Interviewer: A glutamate on one helix of our target, a putative type VI secretion protein from Escherichia coli, sits where a nanobody's CDR2 and CDR3 loops meet.

The target is: MNIVECYMPVFKLISSVRVFPEEYSDYDSTRKNIINTVEEAVRNSEKMSLSDSELDAAFYAVIVMLDEAILCSELPCRKEWRDNLLQIKYFGHSTGGVEFFYKLDKVIESGSQAGWVFLLCLLLGFQR

The starting nanobody is: QVQLQESGGGLVQAGGSLRLSCAASGHTSDFQAMGWFRQAPGKEREFVGAIRLLSGKTSYADSVKDRFTISRDNAKNTVYLEMNNLKPEDTAVYYCAANIYYSGRVSSESTYNYWGQGTQVTVSS

The two are predicted to dock like this:
Amino acid sequence: MNIVECYMPVFKLISSVRVFPEEYSDYDSTRKNIINTVEEAVRNSEKMSLSDSELDAAFYAVIVMLDEAILCSELPCRKEWRDNLLQIKYFGHSTGGVEFFYKLDKVIESGSQAGWVFLLCLLLGFQR
Amino acid sequence: QVQLQESGGGLVQAGGSLRLSCAASGHTSDFQAMGWFRQAPGKEREFVGAIRLLSGKTSYADSVKDRFTISRDNAKNTVYLEMNNLKPEDTAVYYCAANIYYSGRVSSESTYNYWGQGTQVTVSS
């Protein structure tokens, strides 16, 4: 199992949220579902032989992608989500697009497996 | 309101063993990792080991690898440091630390938001 495969349930869930937003109208249940899915992916990724920087980079990319995808979606609860960003929960601050691309450059430079996670997050989080 | 309490320190002869405990109280449900650091007199505080609480994965400094083991009580936010084959250079104040923000950099002091008061470990030759 590679790190992209660890996060595949997150990518599938956010894709479903974007395609069927009416199935995710309740904020509390939707947020719990997304957090549980992310944290299971993190648990699995931490059991792999990856460096701390690879783990950090992949998780960062996924959290930024989730916030962007939800805020740009047609979810009824996106206003509640804006007040409760995952970036704030997990990092204590929100990050900008410049930081995202800077981290992507560092991951590509190192040849890290996290590069594929970044690229997939870019495709899923920044498409409208 | 979060508090970390180390216990189990003391005096032990070289080659001996000691088990430290770190009990966490307060709003501990958001903890992502717990770590152990140590500081010998006149030296900078250094990383000993850490455990990632979601996965149970442990990491260790090279100087203690294969001699020290970190474990946790799954029902409590309590972690243990089992120290075996102790050497005089292991003499230090041992600190427990915890963080609430995710970081893969578990060996860095700056990762940790909360710190205990420390417990003295003295290894006699």

How do they fit together?

Designer: That glutamate is E46, numbering sequentially along each chain rather than by an antibody scheme. CDR2 lies along its helix, while CDR3 reaches across to target D56 and Y90. The structures and every effect on binding come from a predictive model's assessment of the interface, not from measurement.

Interviewer: In CDR2, S55 rests against target R43, E46 and K47 and hydrogen-bonds to E46. Does S55N strengthen the nanobody's hold?

Designer: No, predicted binding gets far weaker. The variant has no reliable placement, so I can only infer that the larger amide fits poorly where serine's hydroxyl meets E46.

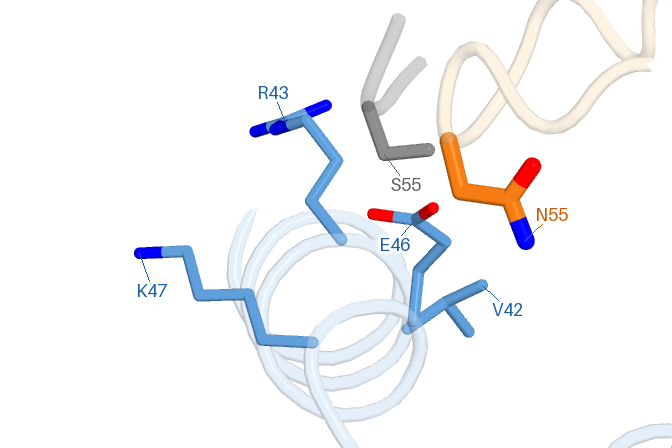
S55N is shown near target R43, E46 and K47, with the old side chain gray, the new one orange and target residues blue. The close-ups each come from a single predicted structure, whose polar contacts are dashed; only those that persist from model to model count as bonds in the text.

Interviewer: R105 in CDR3 only grazes target D52 and D56. Should R105L be considered a gain-of-binding variant?

Designer: No, it is predicted to be neutral. Leucine settles against D52, perhaps making up for the loss of a positive charge near those acids.

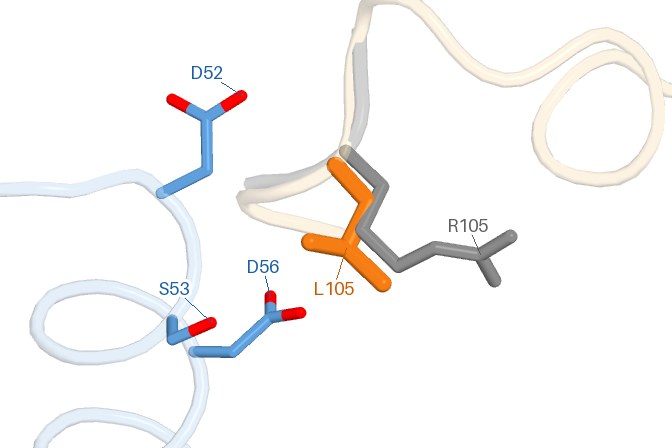
R105L is shown beside target D52, S53 and D56.

Interviewer: Its neighbour G104 makes a backbone hydrogen bond to target D56. Which binds more tightly, G104A or the incumbent, our best design so far?

Designer: G104A, by prediction, and it becomes the incumbent. Alanine keeps that bond and adds contact with target D52 and L55, so its methyl probably fills a small gap.

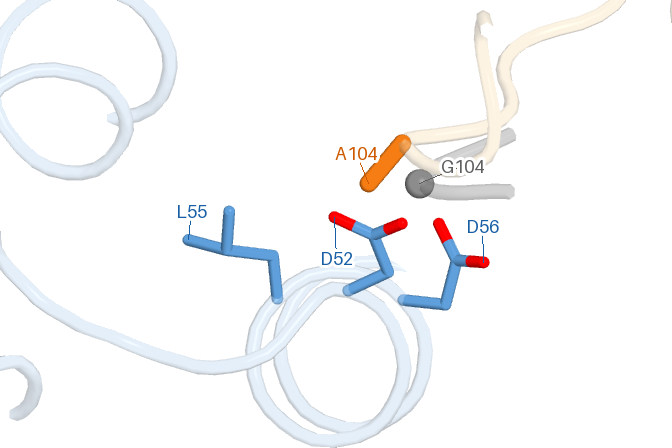
G104A is shown with target D52, L55 and D56.

Interviewer: Y101 in CDR3 lies against target Y90, F91 and G92. Does Y101R tighten the hold?

Designer: No, modelled binding gets weaker. Arginine reaches the same residues, so the contacts alone don't explain it. A flat ring may suit this aromatic patch better than a flexible, charged chain.

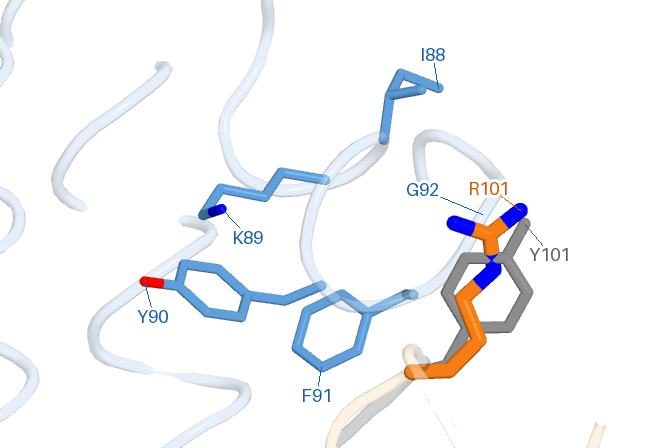
Y101R is shown near target Y90, F91 and G92.

Interviewer: Y101Q/Y102D replaces that tyrosine and the next, which touches target V42 and F59, hydrogen-bonds to E46 and pairs backbones with Y90. Is this a gain-of-binding variant?

Designer: No, the predicted loss is large, and no dependable binding arrangement emerges. Removing both rings and putting an acid near E46 could each hurt, but this trial cannot separate the changes.

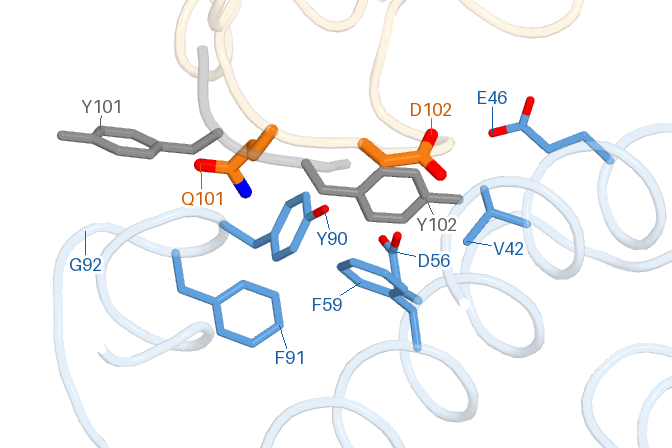
Y101Q/Y102D is laid onto the earlier design's pose, near target V42, E46, F59 and Y90.

Interviewer: In the incumbent, D30 of CDR1 forms a salt bridge with target K89. Which binds more tightly, D30E or the incumbent?

Designer: Neither; they look equivalent in the predictions, so D30 stays. Glutamate makes no lasting target contact, which suggests the bridge contributes little.

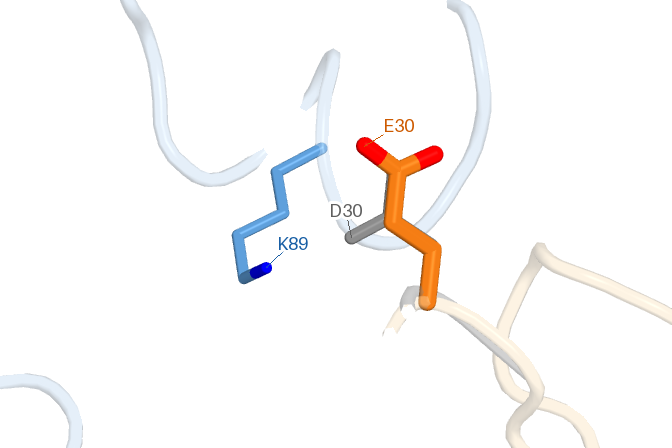
D30E is shown with target K89.

Interviewer: R52 in CDR2 leans on target E46 and forms a salt bridge with target D52. Does R52S strengthen binding?

Designer: No, binding is expected to weaken. Serine hydrogen-bonds to E46, and nanobody S103 gains a bond to target D56, but the salt bridge goes and nanobody L54 loses contact with target E39. A long, positive side chain probably suits this acidic surface better.

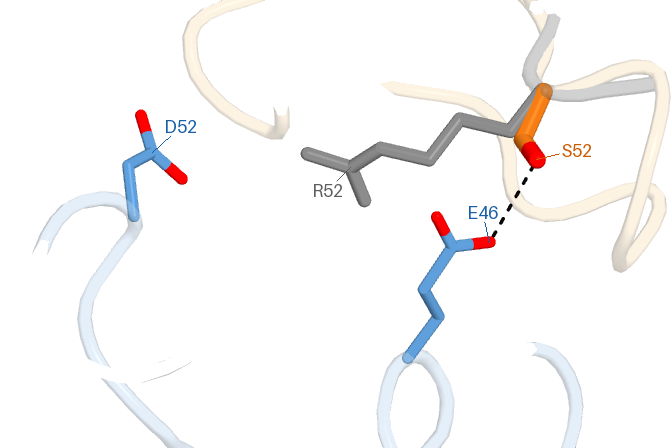
R52S is shown beside target E46 and D52.

Interviewer: In CDR3, S103 brushes target D56, and R105 now rests on target D52. Should S103T/R105H count as a gain?

Designer: Yes, it gains predicted binding, and both changes join G104A in the incumbent. Threonine and histidine each hydrogen-bond to D56, and histidine lies against target D52 and S53. A better polar fit is plausible, though neither change can take the credit alone.

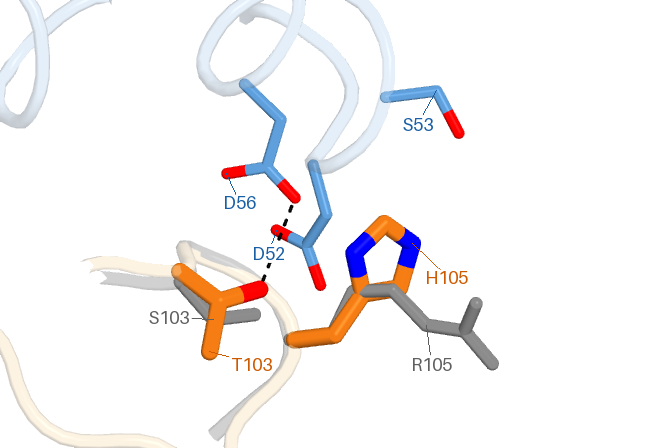
S103T/R105H is shown with target D52, S53 and D56.

Interviewer: Y101H puts a different ring where tyrosine meets target Y90, F91 and G92. Does the variant or the incumbent bind more tightly?

Designer: The incumbent does, as modelled. Histidine keeps the same partners, as arginine does, so simply reaching them seems insufficient. Tyrosine's broader ring may cover the patch better.

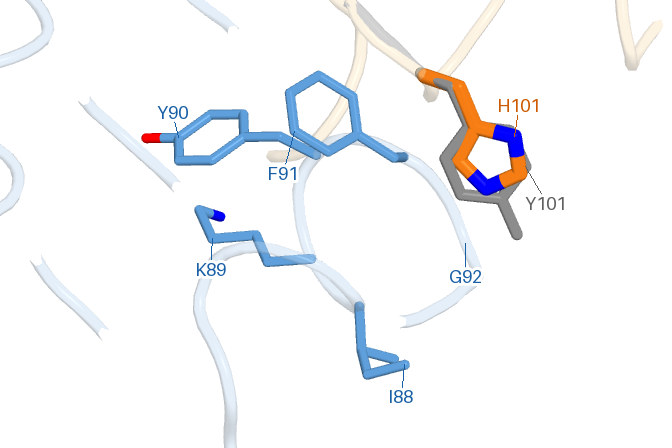
Y101H is shown near target Y90, F91 and G92.

Interviewer: Q32 in CDR1 scarcely reaches target Y90. Does Q32F strengthen the hold?

Designer: Yes, it strengthens predicted binding and is carried forward. Phenylalanine sits against Y90, and that aromatic contact probably outweighs the hydrogen bond that nanobody H105 loses with target D56.

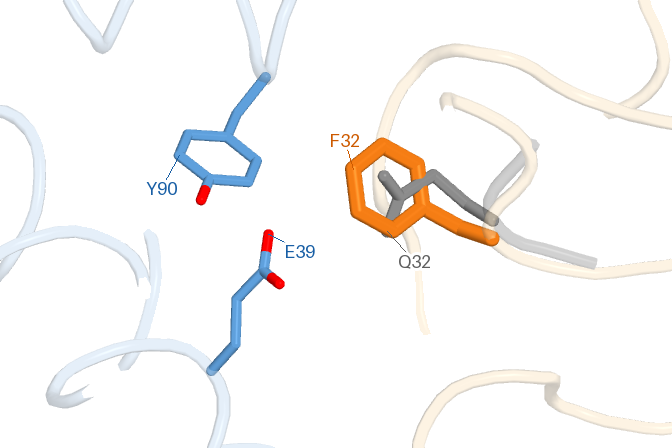
Q32F is shown with target E39 and Y90.

Interviewer: T111 in CDR3 has no consistent contact with the target. Is T111I a gain-of-binding variant?

Designer: No, the computed effect is neutral, and threonine stays. Isoleucine also finds no partner. Nanobody Y102 picks up some packing against target E46, without apparent benefit.

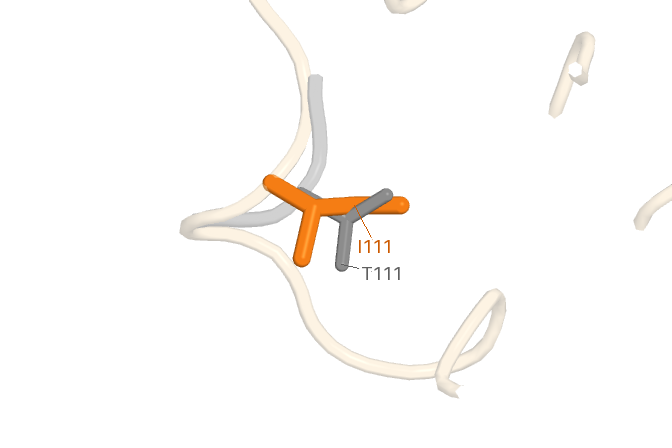
T111I is shown with no target residue close enough to draw.

Interviewer: M34 in CDR1 also lacks a regular partner on the target. Between M34T and the incumbent, which binds more tightly?

Designer: Neither; the predictions are about level, so the incumbent stands. Threonine doesn't engage the target either, which likely explains the indifference.

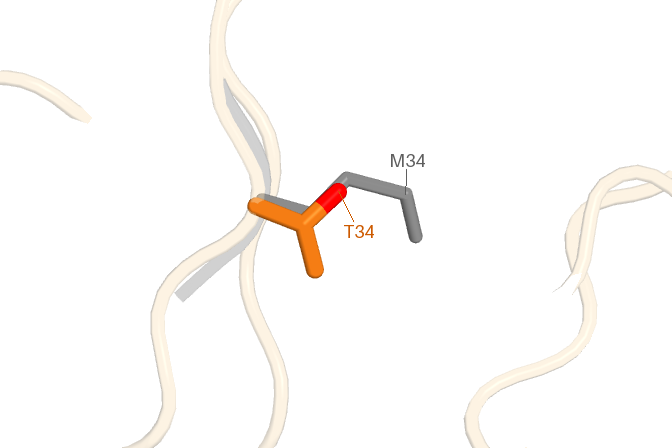
M34T is shown without target residues, as none lies close enough.

Interviewer: Y102F removes the hydroxyl from the CDR3 tyrosine that touches target V42 and F59 and bonds to E46 and the Y90 backbone. Does it strengthen binding?

Designer: No, predicted binding gets far weaker. Phenylalanine keeps the packing and backbone bond, and even rests against Y90, but the hydrogen bond to E46 disappears. A salt bridge from nanobody R52 to E46 doesn't rescue it. I infer that the hydroxyl is crucial, probably because a partly covered carboxylate needs a well-placed donor.

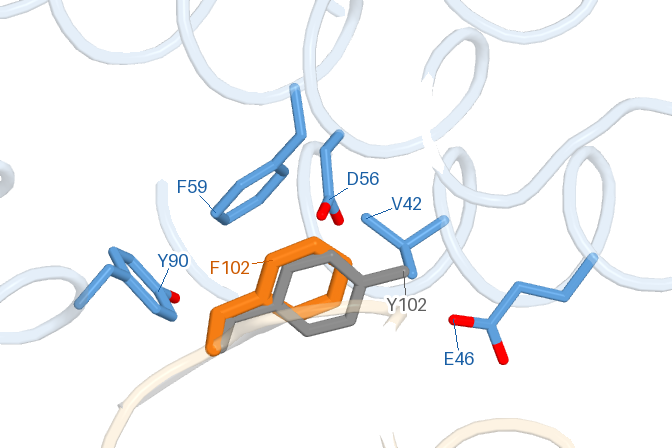
Y102F is shown among target V42, E46, F59 and Y90.

Interviewer: T103 in CDR3 hydrogen-bonds to target D56. Should T103H be considered a gain?

Designer: No, it is neutral in the model, and T103 stays. The new histidine only skims D56, while nanobody H105 regains its bond there, so one may compensate for the other.

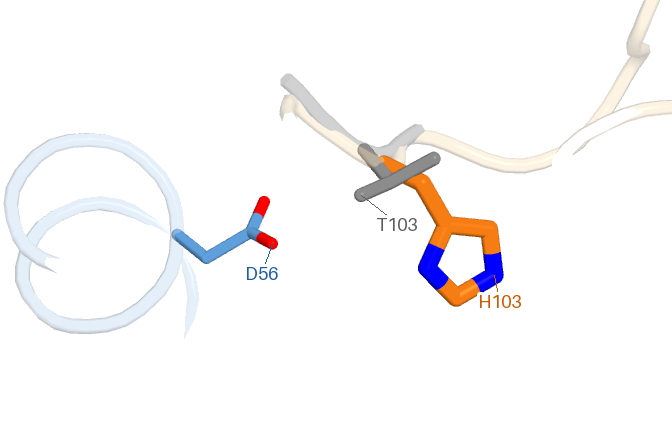
T103H is shown beside target D56.

Interviewer: In CDR2, L54 contacts target E39 and V42 and bonds through its backbone to R43. Its neighbour S55 still meets target R43, E46 and K47. Which binds more tightly, L54Q/S55G or the incumbent?

Designer: The incumbent, by a wide predicted margin. Glutamine rests only on R43, glycine hardly reaches it, and serine's bond to E46 is gone, though nanobody Y102 gains contact with target D56. The loop probably loses its grip on the helix, but I cannot apportion that between the changes.

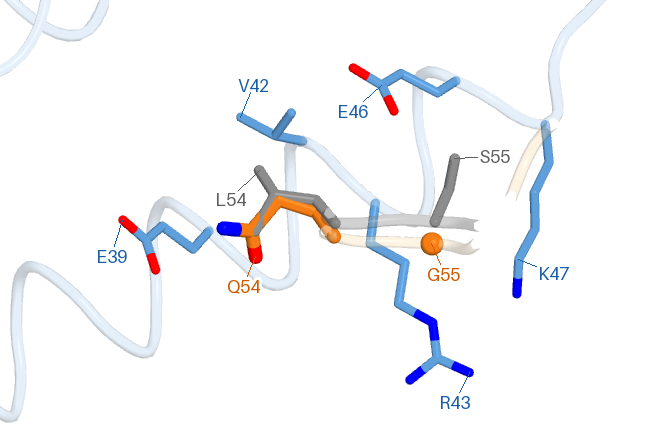
L54Q/S55G is shown along target E39, V42, R43, E46 and K47.

Interviewer: Y102V puts a short, branched side chain where tyrosine meets target V42, F59, E46 and Y90. Does it improve the hold?

Designer: No, binding is predicted to be much weaker, and the nanobody's position becomes uncertain. Valine lacks the hydroxyl, like phenylalanine, and presumably also leaves the ring's space unfilled.

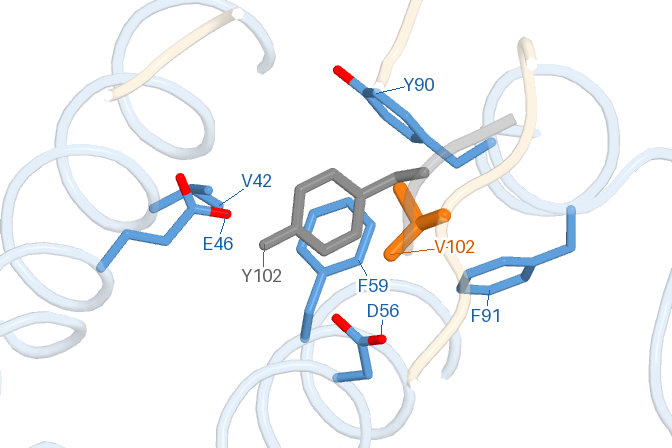
Y102V is shown near target V42, E46, F59 and Y90.

Interviewer: Which design comes out best overall?

Designer: The one carrying Q32F/S103T/G104A/R105H. It is predicted to bind far better than the start, with a confidently modelled interface.

Its sequence is: QVQLQESGGGLVQAGGSLRLSCAASGHTSDFFAMGWFRQAPGKEREFVGAIRLLSGKTSYADSVKDRFTISRDNAKNTVYLEMNNLKPEDTAVYYCAANIYYTAHVSSESTYNYWGQGTQVTVSS

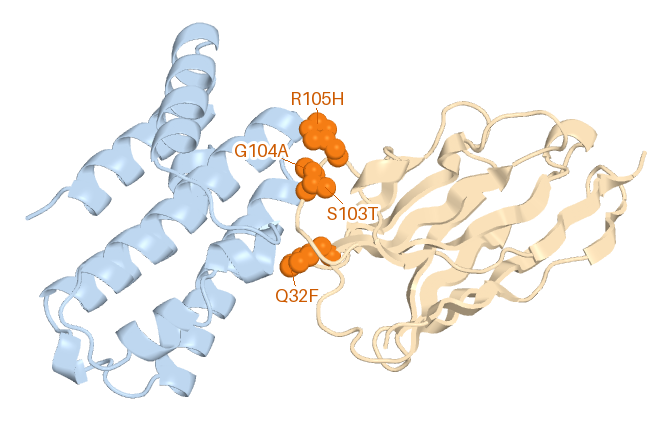
The final complex shows the target in pale blue and the nanobody in pale orange, with side chains that differ from the start as orange spheres.

Interviewer: What does this target want from a binder?

Designer: The predictions favor surrounding target E46 with well-placed partners. Nanobody position 102 wants tyrosine, with its ring against target V42 and F59 and its hydroxyl on E46. In CDR2, they favor a small serine at 55 and an arginine at 52 that reaches target D52. Leucine at 54 covers target V42, though its contribution is never isolated.

Around target Y90, they favor broad aromatic rings: tyrosine at nanobody position 101 and phenylalanine at 32. Facing target D52, L55 and D56, they favor alanine at 104, flanked by threonine at 103 and histidine at 105, although those flanking positions tolerate some variation.

The changes tried at nanobody positions 30, 34 and 111 make little predicted difference. What the predictions discourage is removing the hydroxyl at 102, enlarging 55 to asparagine, trading the arginine at 52 for serine, or replacing the tyrosine at 101 with arginine or histidine.